User: A glutamate on a strand of NADH dehydrogenase [ubiquinone] 1 alpha subcomplex assembly factor 3, from Pseudomonadota, offers a negative charge beside a hydrophobic patch. A nanobody binder faces this site.

Target: MHIQQDETTATYQIKRYEPGKIWINEACYEQSVIIRPHQLIVPWEPNQFADLTTRHFESLYDNKPDILLLGTGEISAIPSDDLLQELWQKGIGIEFMDSRRACFTYTVLAAEERNVAACIIIQ

Starting binder: QVQLQESGGGLVQAGGSLRLSCAASGSISDFLLATWYRQAPGKQREWVATMFGSGLTLYASSVEGRFTLSRDNAKNTVYLQMNSLKPEDTAVYYCNLLKGEQLYWGQGTQVTVSS

Co-folded model of the target and the binder:
């Protein structure tokens, strides 16, 4: 049985990822991004995981996704308990992984038409 | 390569229960997503439930409260417990698994709920 994994109505699609670069639609970006099926925010200020604070997620507060992914850069990293607690107090739980895996996970979820956002550090 | 095999489908009366299994041929301890879908004849595929590698579970509103995901890493298996089944739950159920950079699919198992 064949299920159409690549079919999507999303305005913004991740096409390729390399260290330091992300291709979204026809454009290549060398800055961190927040991507949703119908919204792209570039640049997203952080360019490394250590700089993340709760203010970097403020654009999501008024229209929270069901699924929030955090791409932590080239190396998978775990957010501090303090950062996770502050986000939970704002009503945001995150799934975190390295940025390459975040791109693949986002692409699968977006193709399923899920209410997903990915905050992806490009470094 | 990982191969997936669904099992546990069958015919059940409305109000009954079934447990579906999605057994992998290799380790699942590092999966990113494990997802169940269903497709009834003549309808589009419908998302049912997703488990993240972290253990977070999400359910479609049509099944929330009745279906439960779980995993057993020792058996390389993800389960979908389906309770309070309705005729509308009749479909072929498919699992997939996102591991690394690859998405793996099973072949599906039929669930039929009679009234």

Reply: Every structure and outcome here is computed, not measured. Numbering runs sequentially along each chain, without an antibody scheme. Mutated residues belong to the binder and their contacts to the target. Each variant is built on and compared with the incumbent, the best design so far.

User: In CDR2, Phe52 rests on Ile67, Glu95 and Leu109, and Leu56 on Glu95. Do Phe52Pro and Leu56Tyr strengthen binding?

Reply: No, predicted binding is far weaker, with no reliable placement. Proline removes an aromatic ring and constrains the loop, though either mutation could be responsible.

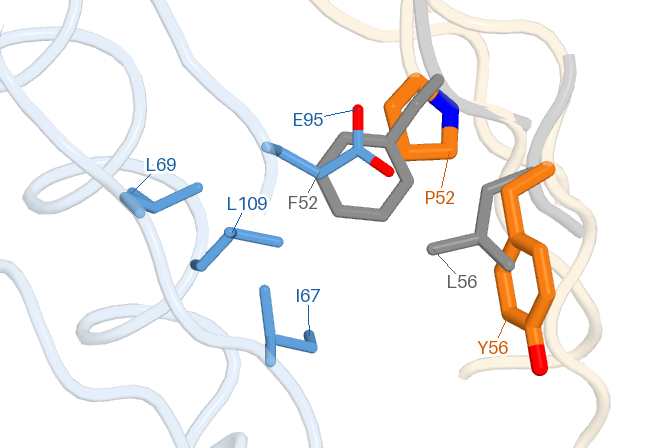
Phe52Pro and Leu56Tyr overlaid on the earlier pose near Ile67, Glu95 and Leu109, with old side chains gray, new ones orange and target residues blue. Dashes in these pictures mark polar contacts in a single prediction; a bond that most other predictions lack is treated as absent in the text.

User: Thr50 in CDR2 hydrogen-bonds to Arg114. Do Thr50Ala and Phe52Asn make the binder stick better?

Reply: No, modelled binding is much worse and the pose uncertain. Alanine lacks the hydroxyl, and polar asparagine probably suits the hydrophobic patch poorly.

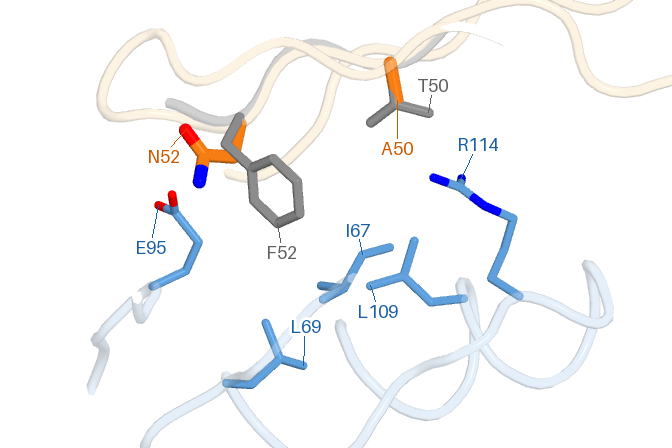
Thr50Ala and Phe52Asn overlaid on the earlier pose near Ile67, Leu109 and Arg114.

User: Leu58 in CDR2 touches Ile67, while Lys99 in CDR3 has no regular partner. Do Leu58Glu and Lys99Leu tighten or loosen the complex?

Reply: Neither; the modelled complex holds about as well. Glu58 grazes Asp66 and Arg114, Leu99 stays uninvolved, and binder Leu103 settles against Val108. Losses and gains may cancel.

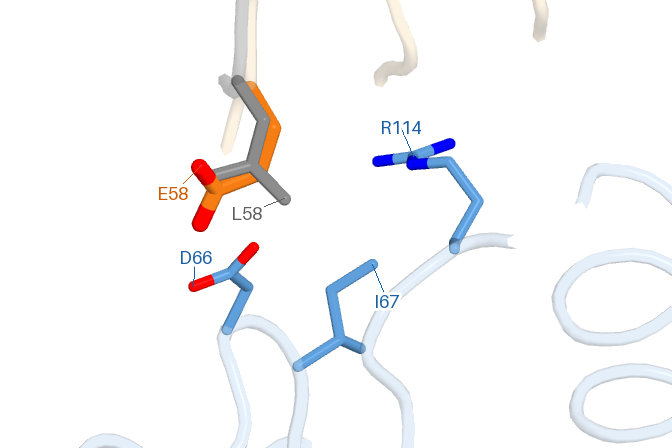
Leu58Glu near Asp66, Ile67 and Arg114.

User: Leu103 in CDR3 only brushes Val108. True or false: Leu58Phe with Leu103Phe costs binding.

Reply: True, predicted binding falls sharply and no dependable pose emerges. One or both rings may be too bulky.

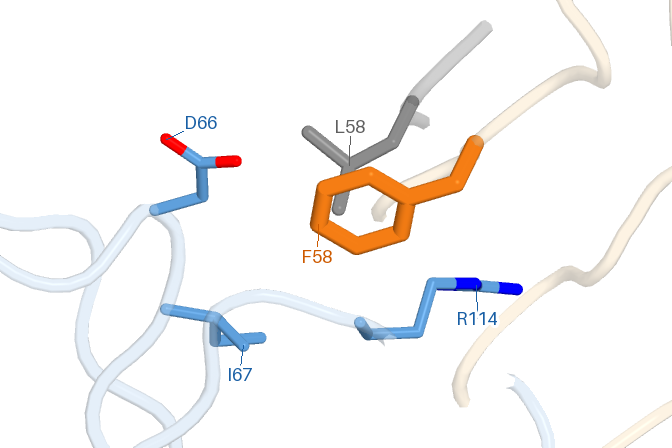
Leu58Phe near Asp66, Ile67 and Arg114.

User: Leu32 in CDR1 lies against Arg101. Is Leu32Asp expected to enhance or reduce affinity?

Reply: It is expected to enhance it. Asp32 forms a salt bridge with Arg101, and this charge pairing likely explains the gain. The variant becomes the incumbent.

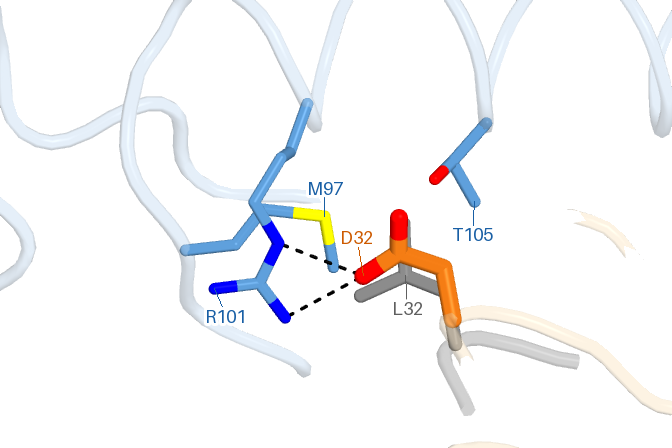
Leu32Asp near Met97, Arg101 and Thr105.

User: Binder Glu101 in CDR3 touches Phe104 and forms a salt bridge with Arg100. Does Glu101Tyr strengthen binding?

Reply: No, predicted binding stays about the same. Tyrosine lies against Met1, Arg100, Arg101 and Phe104, perhaps making up for the bridge with broader packing. The incumbent stays.

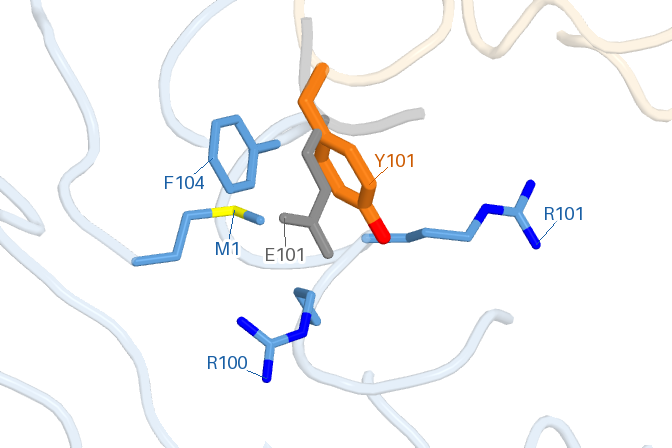
Glu101Tyr near Met1, Arg100, Arg101 and Phe104.

User: Asp32 pairs with Arg101, and Leu56 leans on Glu95. Do Asp32Leu and Leu56Arg help the binder stick?

Reply: Yes, modelled binding improves, giving a new incumbent. Leu32 again lies against Arg101, while Arg56 makes a salt bridge with Glu95 and a hydrogen bond to the Gly93 backbone. Only Arg56 now differs from the start, so it earns the credit, probably through these polar bonds.

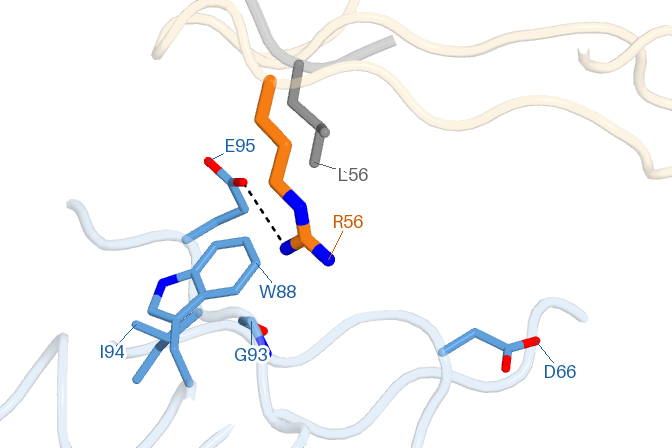
Leu56Arg near Gly93, Ile94 and Glu95.

User: Ser54 in CDR2 hydrogen-bonds to Glu95, and Glu101 pairs with Arg100. Do Ser54His and Glu101Leu tighten or loosen the complex?

Reply: They loosen the modelled complex greatly. His54 bonds to the Phe96 backbone instead, Leu101 rests on Arg100, Arg101 and Phe104, and binder Leu33 leaves Val108. Giving up both bonds to charged partners may be the cost.

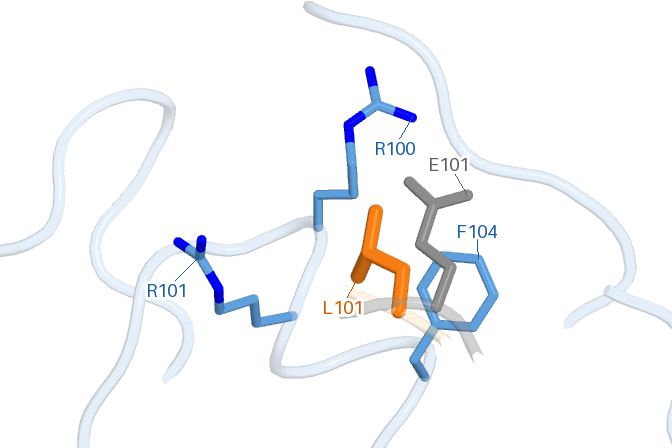
Glu101Leu near Arg100, Arg101 and Phe104.

User: Leu103 has no persistent contact in this incumbent. True or false: Leu103Ser costs binding.

Reply: True, predicted binding drops. Serine makes no lasting contact either, so the contacts do not explain it.

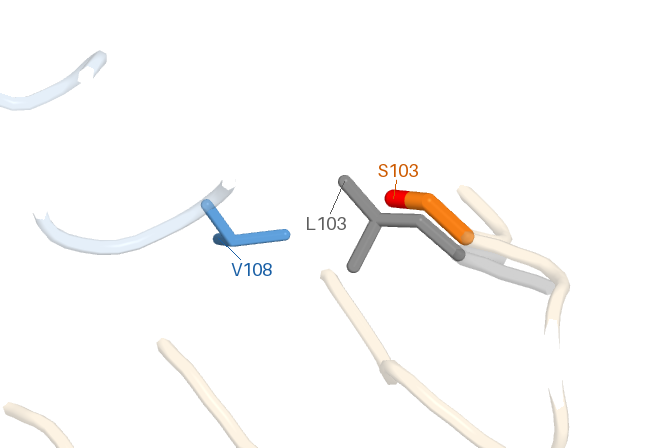
Leu103Ser near Val108.

User: Is Leu103Gly, at that same position, expected to enhance or reduce affinity?

Reply: It is expected to reduce it greatly, again without changing a contact there. Leucine may support the shape of CDR3, which flexible glycine would do poorly.

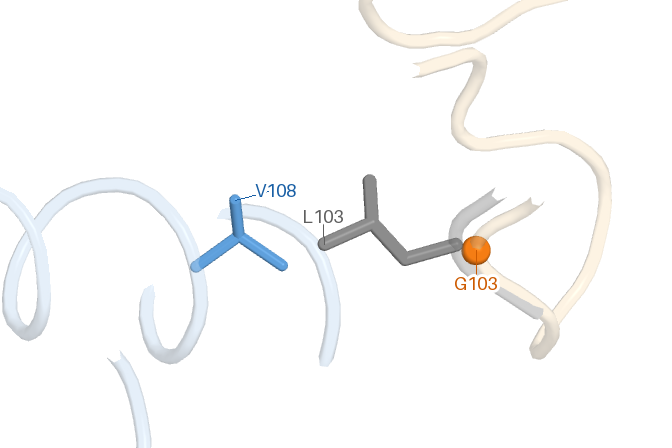
Leu103Gly near Val108.

User: Arg56 bonds to Gly93 and Glu95. Does Arg56Lys with Leu103Thr strengthen binding?

Reply: No, predicted binding is far weaker. Lys56 only skims Gly93 and Glu95, and Thr103 skims Val108. Lysine keeps the charge without arginine's broad hydrogen-bonding group, but losing Leu103 could also account for the drop.

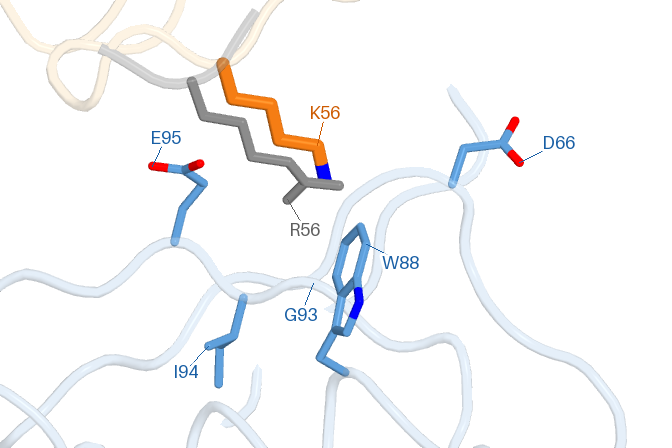
Arg56Lys near Gly93, Ile94 and Glu95.

User: Leu32 touches Arg101, and Leu103 has no regular partner. Do Leu32Val and Leu103Phe make the binder stick better?

Reply: No, modelled binding is much worse, with no trustworthy pose. Phe103 is a suspect, having appeared in an earlier unplaceable variant, but valine may contribute.

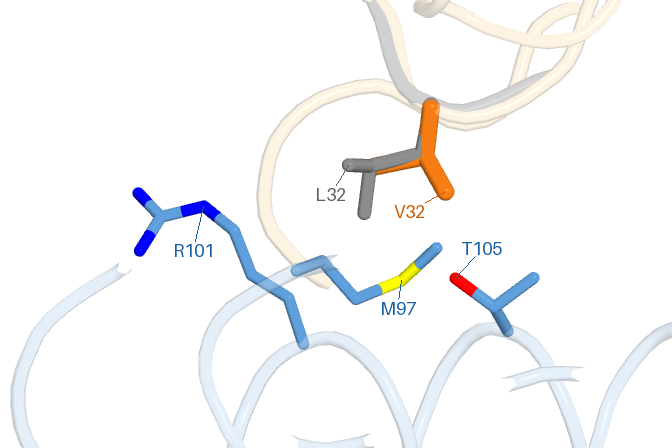
Leu32Val overlaid on the earlier pose near Met97, Arg101 and Thr105.

User: Phe52 now rests on Ile67 and Glu95. Does Phe52Tyr with Leu103Phe tighten or loosen the complex?

Reply: The modelled complex loosens severely, and its arrangement is uncertain. A hydroxyl may fit the patch badly, but with Phe103 present, tyrosine cannot be judged separately.

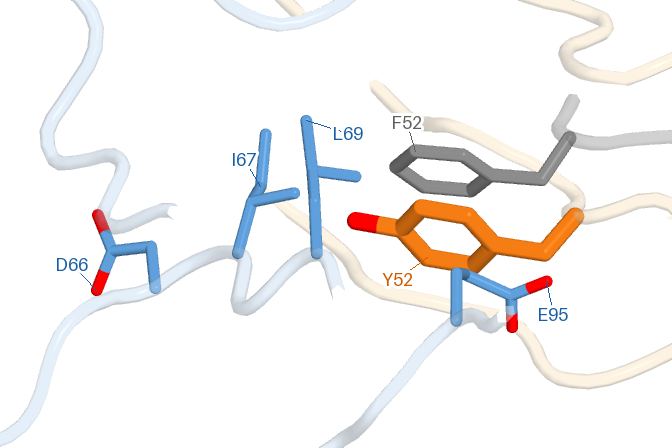
Phe52Tyr near Ile67, Leu69 and Glu95.

User: In CDR1, Leu32 touches Arg101 and Ala34 has no steady partner. True or false: Leu32Asp with Ala34Leu costs binding.

Reply: False; predicted binding rises, and both mutations join Arg56 in the incumbent. Asp32 regains the Arg101 salt bridge, a plausible cause given its earlier gain alone. Leu34 makes no lasting contact, and its share is unknown.

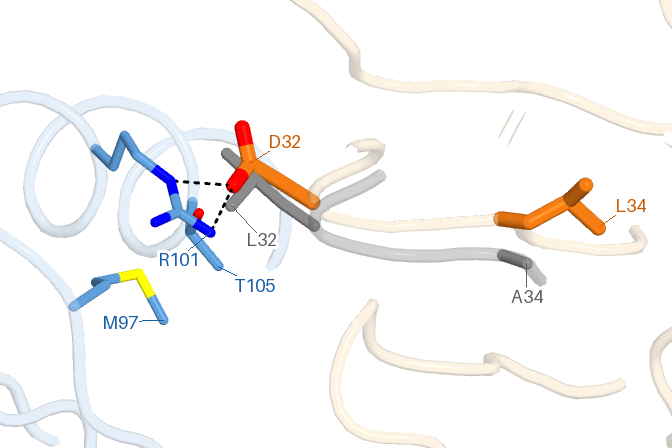
Leu32Asp and Ala34Leu near Met97, Arg101 and Thr105.

User: Leu33 in CDR1 covers Thr105, Val108 and Leu109; Phe52 covers Ile67, Glu95 and Leu109. Are Leu33Pro and Phe52Leu expected to enhance or reduce affinity?

Reply: They are expected to reduce it greatly. The binder shifts: Pro33 meets Phe104, Leu52 keeps only Glu95, and framework Tyr37 loses target Glu112. Binder Trp47 and Leu58 move onto Leu109, apparently without making up for the disrupted hydrophobic core.

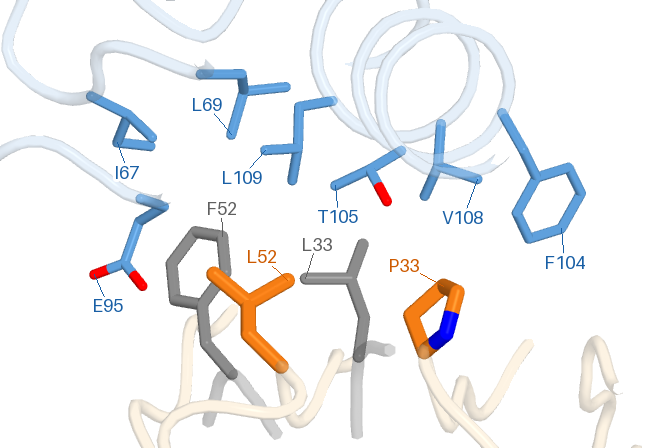
Leu33Pro and Phe52Leu near Ile67, Glu95, Phe104 and Leu109.

User: Leu58 now just grazes Arg114. Does Leu58Ile strengthen binding?

Reply: No, predicted binding is about level. Ile58 reaches Ile67 while binder Phe52 loses Leu109, possibly an even trade. The incumbent stays.

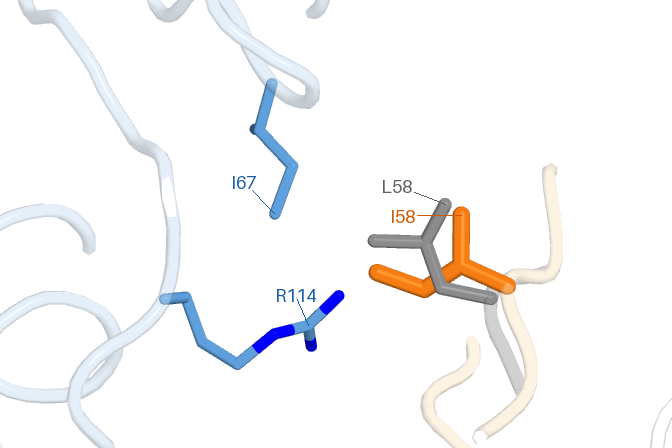
Leu58Ile near Ile67 and Arg114.

User: Thr50 now only brushes Arg114, and Lys99 has no stable contact. Do Thr50Ser and Lys99Leu help the binder stick?

Reply: Yes, modelled binding improves, and both enter the incumbent. Ser50 grazes Leu109 and Leu99 stays uninvolved. Binder Phe52 gains Leu69 and Thr105, although Leu33 leaves Thr105 and Tyr37 loses its hydrogen bond to Glu112. Smaller serine may let the ring settle deeper, but neither mutation is isolated.

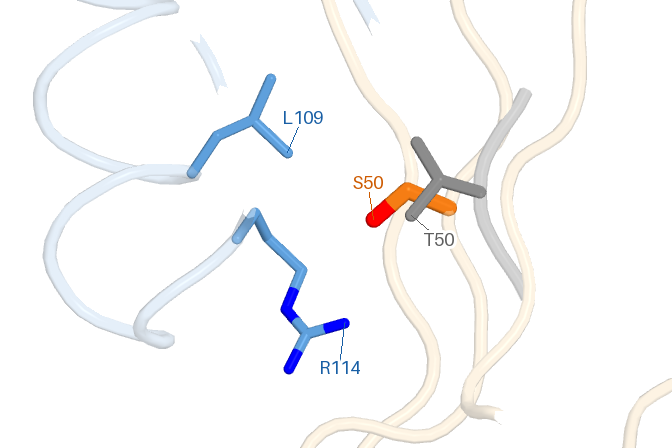
Thr50Ser near Leu109 and Arg114.

User: Ser54 hydrogen-bonds to Glu95. Does Ser54Asn tighten or loosen the complex?

Reply: It loosens the modelled complex greatly. Asn54 keeps the bond and binder Tyr37 regains its bond to Glu112, but Phe52 loses Ile67. The larger side chain may displace CDR2.

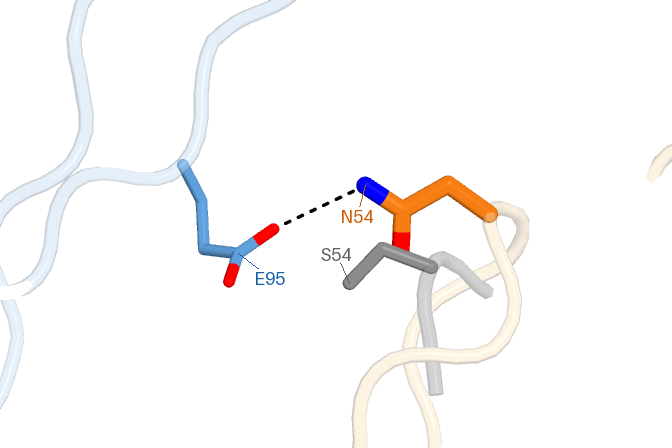
Ser54Asn near Glu95.

User: Leu33 sits on Val108 and Leu109. True or false: Leu33Ile costs binding.

Reply: False; predicted binding is retained. Isoleucine, similarly sized and hydrophobic, covers the same residues, and binder Glu101 picks up Met1. The incumbent stays.

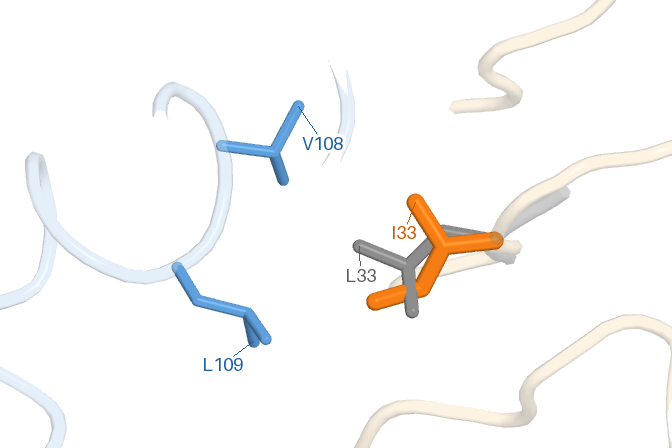
Leu33Ile near Val108 and Leu109.

User: Which design is best overall?

Reply: The one carrying Leu32Asp, Ala34Leu, Thr50Ser, Leu56Arg and Lys99Leu. Its predicted binding is far better than the start's, with a confidently modelled interface.

Final binder: QVQLQESGGGLVQAGGSLRLSCAASGSISDFDLLTWYRQAPGKQREWVASMFGSGRTLYASSVEGRFTLSRDNAKNTVYLQMNSLKPEDTAVYYCNLLLGEQLYWGQGTQVTVSS

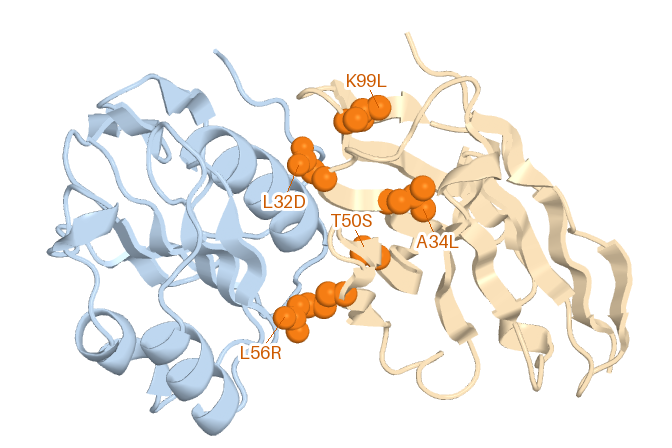
The whole final complex, with the target pale blue, the binder pale orange and side chains that differ from the start as orange spheres.

User: What does this target want from a binder?

Reply: The predictions favor a hydrophobic center bordered by matched charges. Binder Phe52 covers target Ile67, Leu69, Thr105 and Leu109, with leucine or isoleucine at 33 against Val108 and Leu109. Binder Leu98 rests on Phe104 and Thr105, and framework Tyr37 and Trp47 meet Glu112.

Target Glu95 favors arginine at binder position 56 and a small serine at 54. Target Arg101 favors aspartate at 32, while Arg100 accepts glutamate or tyrosine at 101. Position 58 tolerates leucine or isoleucine.

The predictions argue against enlarging Ser54 or shrinking Leu103, even though the latter hardly touches the target. Replacing Phe52, or placing phenylalanine at 103, also looks risky, although those mutations appear only alongside others.